Mutations in a minibinder against Immunity protein 50 of a polymorphic toxin system

Target sequence: MTVPNDWPELRELYGADPLPDLDTCDFFHVHVDERGTSVTFALETSRLPAHPKPQWTEAAYNTLRFWIEFSGVADLRVAGLLADAERAVRIEGGGDGGGTADRLKVSVTGETRSIAFSAAASRVTQTRVHLKGSI

Starting binder sequence: SFRFSEEAIERVMERLERKGVALPDSEVRLIASAAAAYAERVLATDDPKEQLRIFNEYLRRNGYYILDASEDYAKSVVYALKLFKEELERQ

In silico complex, binder last:
């Protein structure tokens, strides 16, 4: 499913095309910074953007990586030992979602593994291209 | 307390880019900090498992941790650490 927030950094890359469906992206990692109360999803997709950055024209790549930073994180809960191969990513709220709160409610849920938290905001902080298999 | 120069970090970033390894600048700097903090251990090992233990130990001591790391993430960290090991050997 498409994400609820408008992430201009991804929109510029994809233009009129749908943004990558987070359920179909692979996790590169999830980074938790306890001091800054932030959680960052690093995600990758083989569904390459139609409008790559000019800096990428001479690069060899087959993968787009993007980092979604969630700030003002509270109520972080992690259950299960290892990530599931299939999982649903949900991001709800943020004022436009019709919910009862302004906070984002974020979850990554598989059969045995879950990550859940609330956040004040989200933004895409980095996009980079990657050559999967180069190392 | 050792720290890599900006020039050394930039060399590593360029090598990562040429190899097609996509790590954000903040992550490369975090790996650099770990390599500097544990320079003797980094110089003493070529074992990827020990290299990952060094990085994870640095993260834990500094209030960071990684969940759901892919195999590609682990490989990228190891590759970057090896490049910082080479920078240590230039000292």
């Amino acid at each position: 499913m498409t994400v609820p927030n408008d992430w201009p950094e991804l929109r510029e890359l994809y233009g009129a095309d749908p943004l990558p469906d987070l359920d179909t992206c692979d996790f590169f990692h999830v980074h938790v910074d306890e001091r800054g109360t932030s959680v960052t999803f690093a995600l990758e997709t083989s569904r390459l953007p139609a409008h790559p950055k000019p800096q990428w024209t001479e690069a060899a790549y087959n993968t787009l990586r993007f980092w979604i930073e969630f700030s003002g994180v509270a109520d972080l809960r992690v259950a299960g030992l290892l990530a599931d191969a299939e999982r649903a990513v949900r991001i709800e709220g943020g004022g436009d979602g019709g919910g009862t709160a302004d906070r984002l409610k974020v979850s990554v849920t598989g059969e045995t593994r879950s990550i859940a938290f609330s956040a004040a905001a989200s933004r895409v902080t980095q996009t980079r291209v990657h050559l999967k298999g180069s190392i | 307390s050792f720290r890599f120069s900006e020039e050394a970090i930039e060399r590593v970033m360029e090598r990562l880019e040429r190899k097609g390894v996509a790590l954000p600048d903040s992550e490369v700097r975090l790996i650099a900090s770990a390599a500097a903090a544990y320079a003797e251990r980094v110089l003493a090992t070529d074992d990827p498992k020990e290299q990952l233990r060094i990085f994870n130990e640095y993260l834990r001591r500094n209030g960071y941790y990684i969940l759901d790391a892919s195999e590609d993430y682990a490989k990228s960290v190891v590759y970057a650490l090896k490049l910082f090991k080479e920078e240590l050997e230039r000292q």

All structures and binding effects described here are model predictions, and experiments might show something different.

Round 1. Mutating the binder's Tyr73 to Pro is predicted to impair binding severely. The tyrosine, in the fifth helix, rests against target Phe28 and His29, whereas the proline variant cannot be placed on the target with any confidence. Proline removes the aromatic ring and lacks the backbone NH that a helix uses for hydrogen bonding, and either change could be responsible. The starting design remains the current lead.

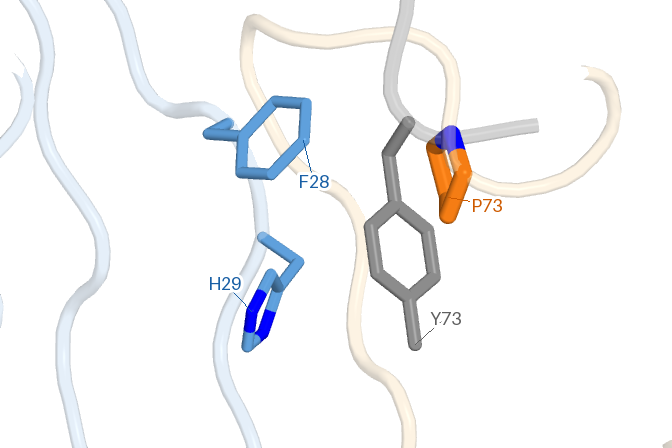
Tyr73 to Pro near target Phe28 and His29, with the variant overlaid on the earlier design's pose, the old side chain in gray, the new one in orange and target residues in blue. Dashes in these pictures mark polar contacts in a single prediction; some don't hold up in repeat predictions, and the text doesn't count them.

Round 2. With binder Val21 changed to Ile, predicted affinity decreases sharply. Both side chains lie against target Ile135 from a binder loop, so the contacts do not explain the loss. The loop may have little room for an extra carbon, but that is conjecture. Val21 stays.

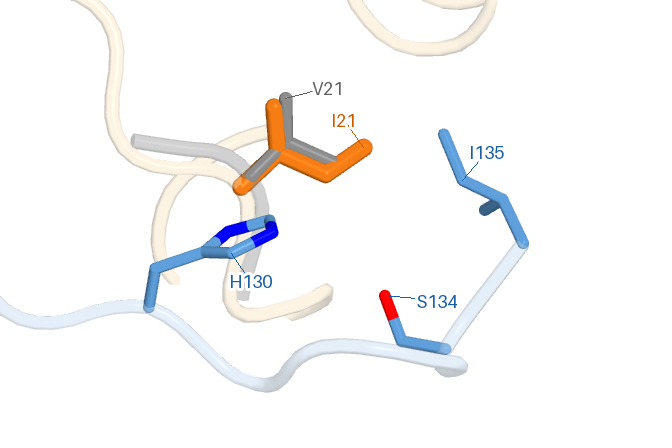
Val21 to Ile, with target His130, Ser134 and Ile135.

Round 3. The binder mutation Tyr73 to Met underperforms in silico. Methionine still reaches target Phe28 and His29, and binder Ser76 gains a hydrogen bond to target Arg65. However, binder Leu23 and Pro24 lose touch with target Phe28 and Gln126, respectively, and binder Asn62 loses its backbone hydrogen bond to target Arg35. A flexible nonpolar chain seems only a partial substitute for a flat ring against these aromatic neighbors, and the mutation is dropped.

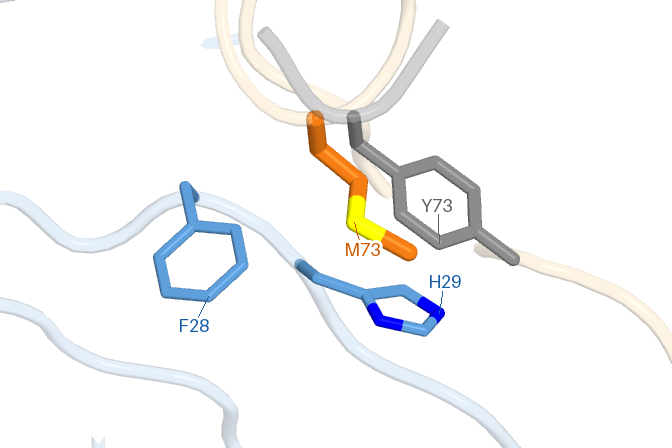
Tyr73 to Met, with target Phe28 and His29.

Round 4. Changing binder Tyr73 to Asn is strongly disfavored by the calculation. The shorter, polar side chain keeps contact with target Phe28 but no longer reaches His29. Binder Leu23, Pro24 and Asn62 give up the same contacts as in the methionine variant. The larger penalty suggests that this site needs bulk and nonpolar surface, of which an amide offers little. The current lead is unchanged.

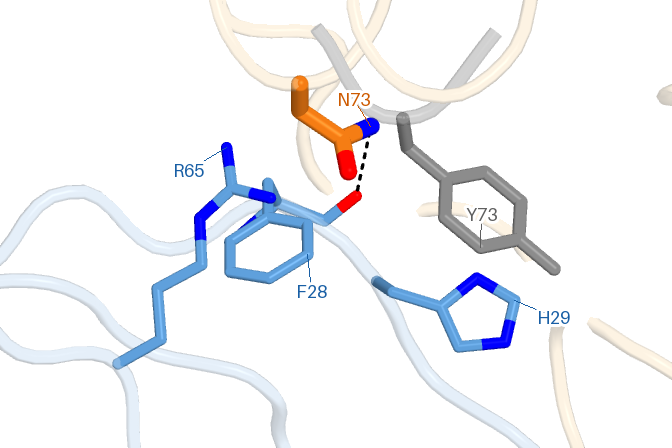
Tyr73 to Asn, with target Phe28, His29 and Arg65.

Round 5. Thr in place of binder Tyr73 brings a large decrease in predicted affinity. Threonine touches target Phe28 and His29 and adds a hydrogen bond to the Phe28 backbone. Nearby, binder Asp68 trades its salt bridge with target Arg113 for contacts with His29 and Leu82, while binder Ile66 comes away from target His31. The new hydrogen bonds apparently cannot make up for the missing ring, and a β-branched residue may also suit the helix poorly. Tyrosine is retained.

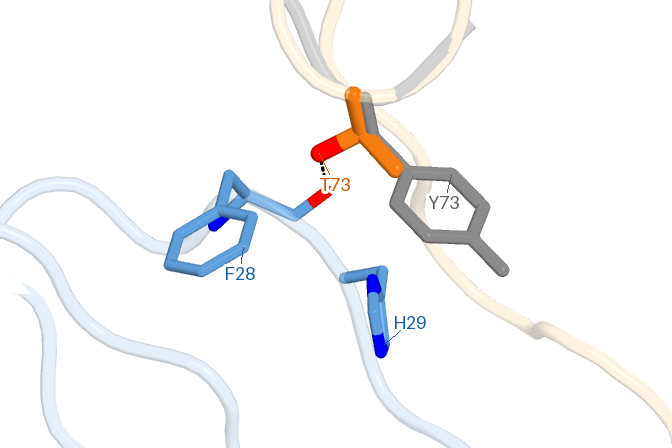
Tyr73 to Thr, with target Phe28 and His29.

Round 6. Binder Ala34 to Val is predicted to impair binding. Neither residue, in the second helix, makes lasting contact with the target, and a new hydrogen bond from binder Glu27 to target His29 does not account for a loss. Valine is a poorer helix former than alanine, so the cost may arise within the binder's own fold. The mutation is not kept.

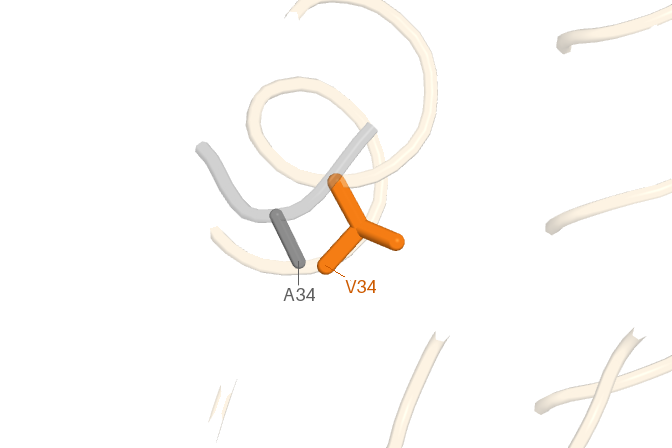
Ala34 to Val, with no target residue near enough to be drawn.

Round 7. Replacing binder Tyr73 with Asp underperforms in silico by a wide margin. The tyrosine's contacts with target Phe28 and His29 give way to a model with no reliable binding arrangement. A short, charged side chain is probably costly to bury against these rings. Taken together, the substitutions at this position suggest a need for a large, mostly nonpolar residue, with methionine the least damaging alternative. Tyr73 stays.

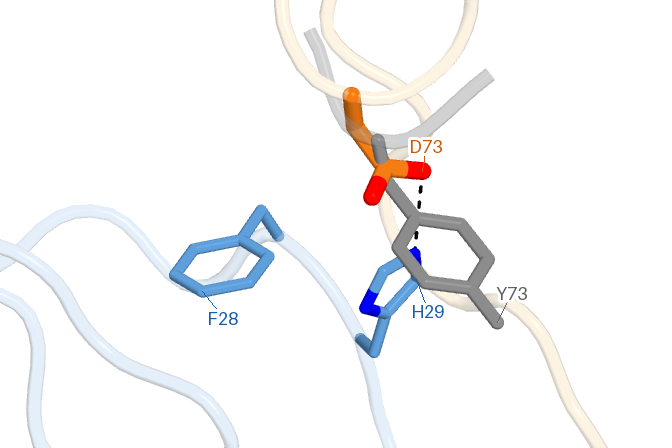
Tyr73 to Asp, with target Phe28 and His29.

Round 8. The calculation disfavors binder Leu67 to Met. From the binder's strand, leucine forms a backbone hydrogen bond with target Val30 and nestles among Val30, Val32, Val78 and Ile115. Methionine preserves the backbone bond and the contacts with Val32 and Val78, but loses side-chain contact with Val30 and Ile115. Binder Asp68 also leaves target Ala83. Branched leucine likely fills this hydrophobic patch better than a linear chain does, and it is retained.

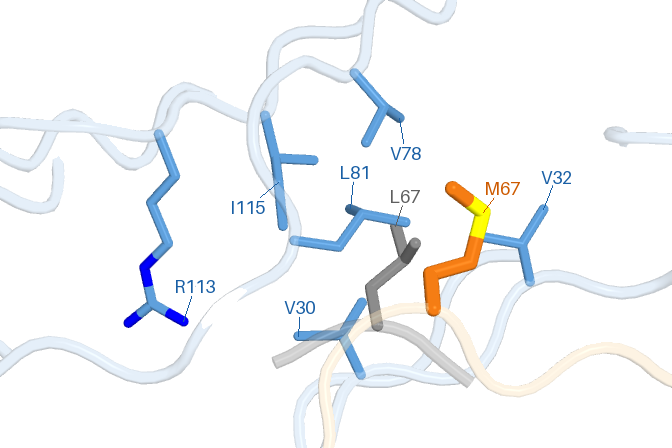
Leu67 to Met, with target Val30, Val32, Val78, Leu81, Arg113 and Ile115.

Round 9. Binder Lys49 to Glu is predicted to improve binding. This position in the fourth helix has no persistent target contact with either residue. The changes elsewhere are all losses: the backbone hydrogen bonds from binder Lys19 and Asn62 to target Ser134 and Arg35, and the contact of binder Tyr79 with target Ile135. The contacts therefore leave the gain unexplained, although reversing the charge could affect helix stability or longer-range electrostatics. This variant becomes the current lead.

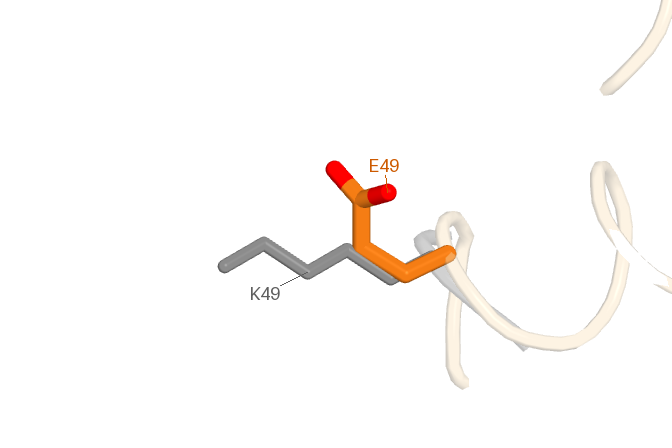
Lys49 to Glu, with no target residue within drawing range.

Round 10. When binder Tyr64 is mutated to Arg, predicted affinity increases. Tyrosine, on the binder's strand, simply lies against target His31 and Asp33. Arginine stays alongside Asp33, forms a salt bridge with it and hydrogen-bonds to His31, while binder Tyr79 regains its contact with target Ile135. A long, positively charged side chain plausibly complements this polar, acidic spot better than a ring does. Arg64 joins Glu49 in the current lead.

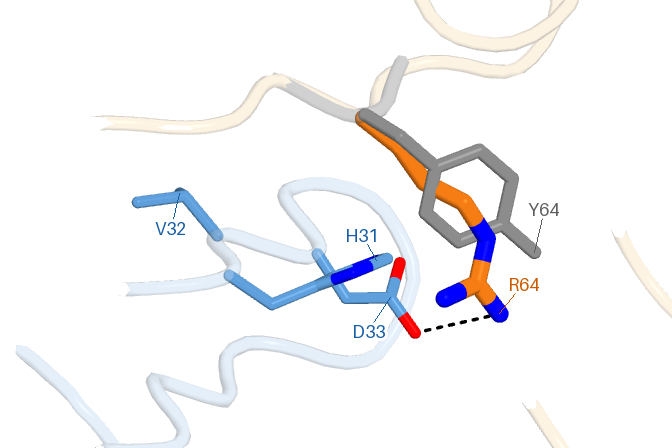
Tyr64 to Arg, with target His31, Val32 and Asp33.

Round 11. Mutating binder Leu23 to Lys leaves predicted affinity about the same. In its loop, leucine contacts target Phe28 and makes a backbone hydrogen bond to Arg128, whereas lysine only grazes Arg128. Binder Asp25 also loses a backbone hydrogen bond to target Gln126. That these losses cost so little suggests that the leucine is a minor contributor. With no gain, the current lead stands.

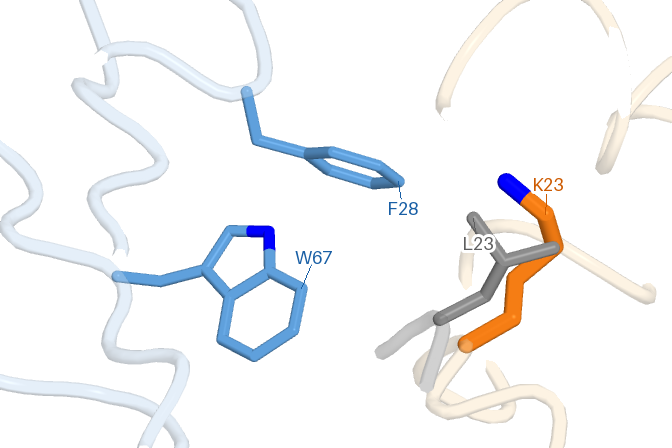
Leu23 to Lys, with target Phe28 and Trp67.

Round 12. Binder Gly63 to Ala is neutral in the calculation. This loop residue, just before the binder's strand, keeps its backbone hydrogen bond with target Glu34, and the alanine adds a contact with Arg35. Binder Ala22 also gains a backbone hydrogen bond to target His130. There seems to be room for a methyl group but little benefit from one, so glycine remains.

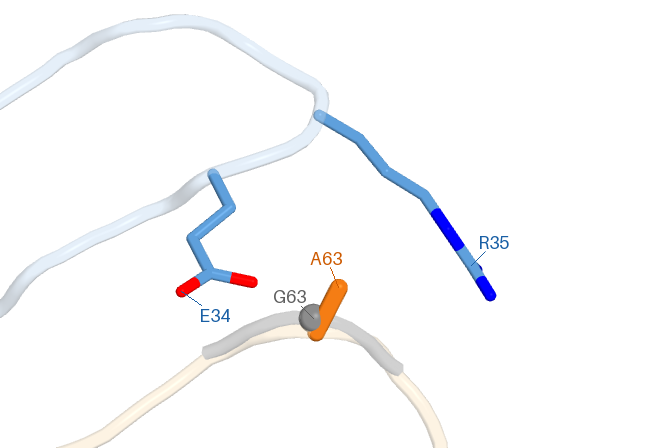
Gly63 to Ala, with target Glu34 and Arg35.

Round 13. The binder variant Arg61 to Phe performs on a par with the current lead in silico. Both residues, in the fourth helix, hydrogen-bond to target Arg35 through the backbone, which may be why such different side chains are interchangeable. Elsewhere, binder Glu27 gains a hydrogen bond to target His29, while binder Ala22 and Asp25 lose interactions with target Arg65 and Gln126. The mutation is set aside.

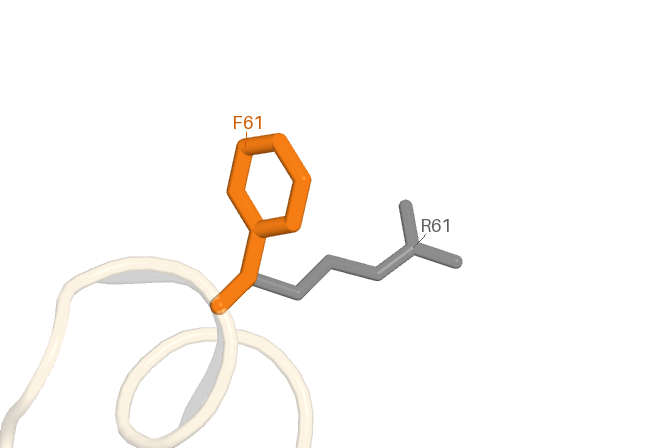
Arg61 to Phe, with no target residue close enough to appear.

Round 14. Binder Asn62 to Tyr is predicted to have no appreciable effect on binding. In the current lead this fourth-helix residue only brushes target Arg35, and tyrosine does the same. The larger ring appears to find no additional surface to engage, and Asn62 is kept.

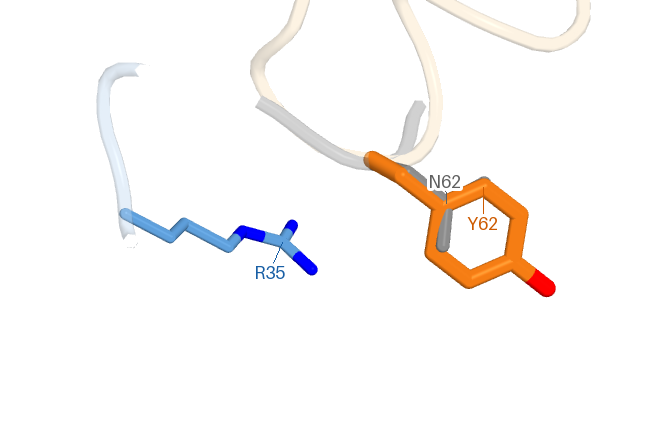
Asn62 to Tyr, with target Arg35.

Round 15. Changing binder Ala69 to Glu is favored by the calculation. Alanine, in the loop after the strand, makes only marginal contact with target Phe28 and His29. Glutamate lies along His29 and hydrogen-bonds to it, probably because its length brings a good acceptor within reach of the imidazole. Binder Ala22, Leu59 and Tyr73 gain interactions with target His130, His31 and Ala42, respectively, while binder Leu23 and Ser70 lose some with target Phe28, and binder Leu67 slips away from target Val32. Glu69 is carried forward with Glu49 and Arg64.

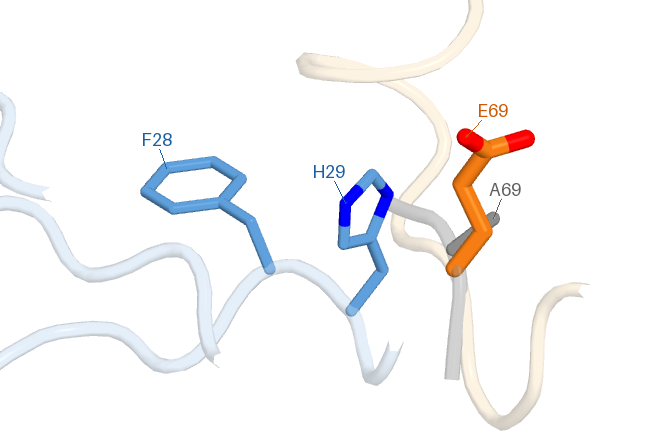
Ala69 to Glu, with target Phe28 and His29.

Round 16. Predicted affinity decreases when binder Glu69 is replaced by Ser. The hydrogen bond and close contact with target His29 disappear, leaving serine, like alanine before it, at the fringe of Phe28 and His29. Binder Asp25 also loses its hydrogen bonds to target Gln126, and binder Asp72 comes close to the like-charged target Glu44. A polar group alone seems insufficient here if the side chain is too short to engage the histidine. Glu69 stays.

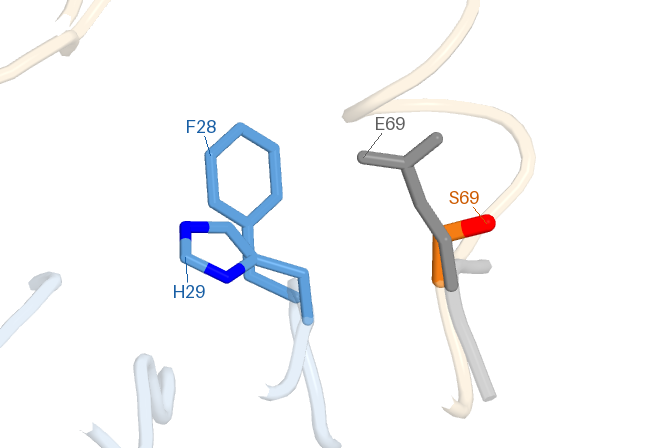
Glu69 to Ser, with target Phe28 and His29.

Round 17. Binder Pro24 to Ser makes little difference to predicted binding. Either loop residue sits against target Trp67. Binder Glu27 and Leu23 pick up contacts with target His29 and Phe28, while binder Lys19 and Gly20 lose backbone hydrogen bonds to target Ser134 and Leu131. These shifts may offset one another, and the proline ring does not appear essential. The current lead is unchanged.

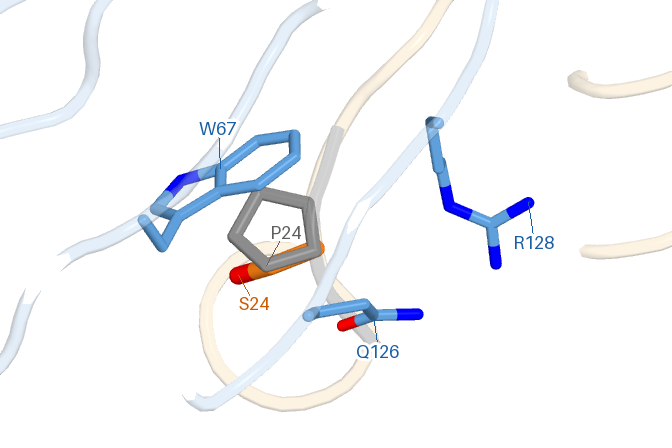
Pro24 to Ser, with target Trp67, Gln126 and Arg128.

Round 18. The binder mutation Gly20 to Ser underperforms in silico. Glycine makes backbone hydrogen bonds to target His130 and Leu131, and serine keeps only the bond to His130. The flanking binder residues Lys19 and Ala22 lose interactions with target Ile135 and His130, and gains elsewhere, including a salt bridge from binder Asp72 to target Arg65, do not compensate. The loop may need a backbone conformation that glycine adopts most easily, and Gly20 is retained.

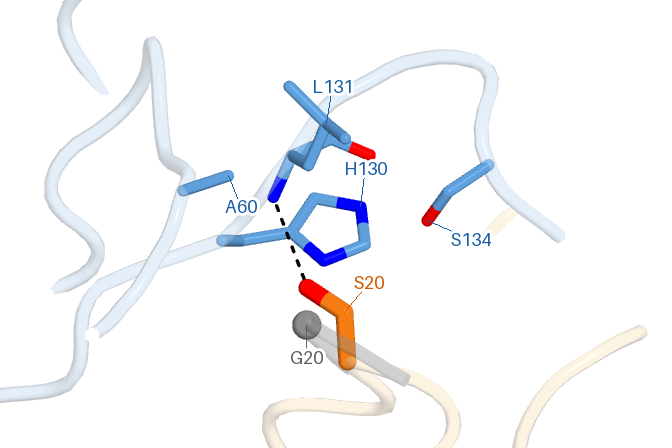
Gly20 to Ser, with target Ala60, His130, Leu131 and Ser134.

The best design overall combines Lys49 to Glu, Tyr64 to Arg and Ala69 to Glu. It far outperforms the starting binder in silico, and its interface is predicted with confidence.

Final binder sequence: SFRFSEEAIERVMERLERKGVALPDSEVRLIASAAAAYAERVLATDDPEEQLRIFNEYLRRNGRYILDESEDYAKSVVYALKLFKEELERQ

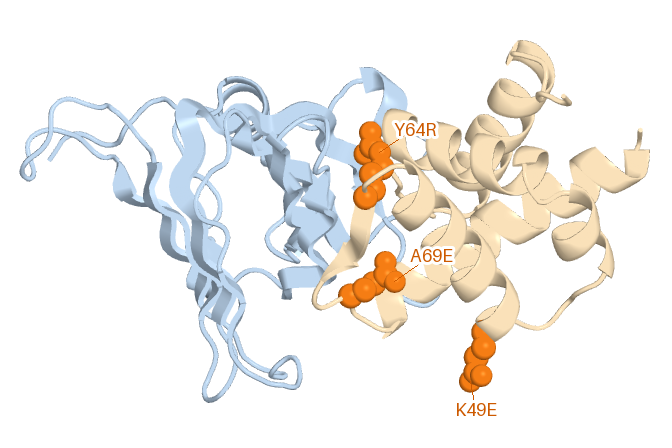
The whole final complex, with the target in pale blue, the binder in pale orange and the side chains that differ from the start as orange spheres.

The predictions favor a binder that pairs its backbone with the target segment from Phe28 to Glu34, here through binder Gly63, Tyr65, Leu67 and Ser70. Along this stretch, they favor branched, hydrophobic leucine at binder position 67, against target Val30 and Ile115. Polar partners suit the neighboring sites: arginine at position 64 for target Asp33 and His31, and glutamate at position 69 for target His29. Position 73 calls for a large aromatic side chain, and in the final model its tyrosine contacts target Phe28, His29, Ala42 and Trp67.

A second anchor is the binder loop that follows the target from Arg128 to Ile135, where the calculations prefer glycine at position 20 and valine at position 21. Binder Asp25, Asp68 and Asp72 form salt bridges with target Arg128, Arg113 and Lys132, although their contributions are untested. Away from the interface, glutamate is favored over lysine at binder position 49, for reasons the contacts do not reveal.

The predictions argue most strongly against proline or small polar or acidic residues at binder position 73, and against isoleucine at position 21. They also disfavor methionine at 67 or 73, short side chains at 69, serine at 20 and valine at 34. Binder positions 23, 24, 61, 62 and 63 each tolerate the substitution tried, but none offers a predicted gain.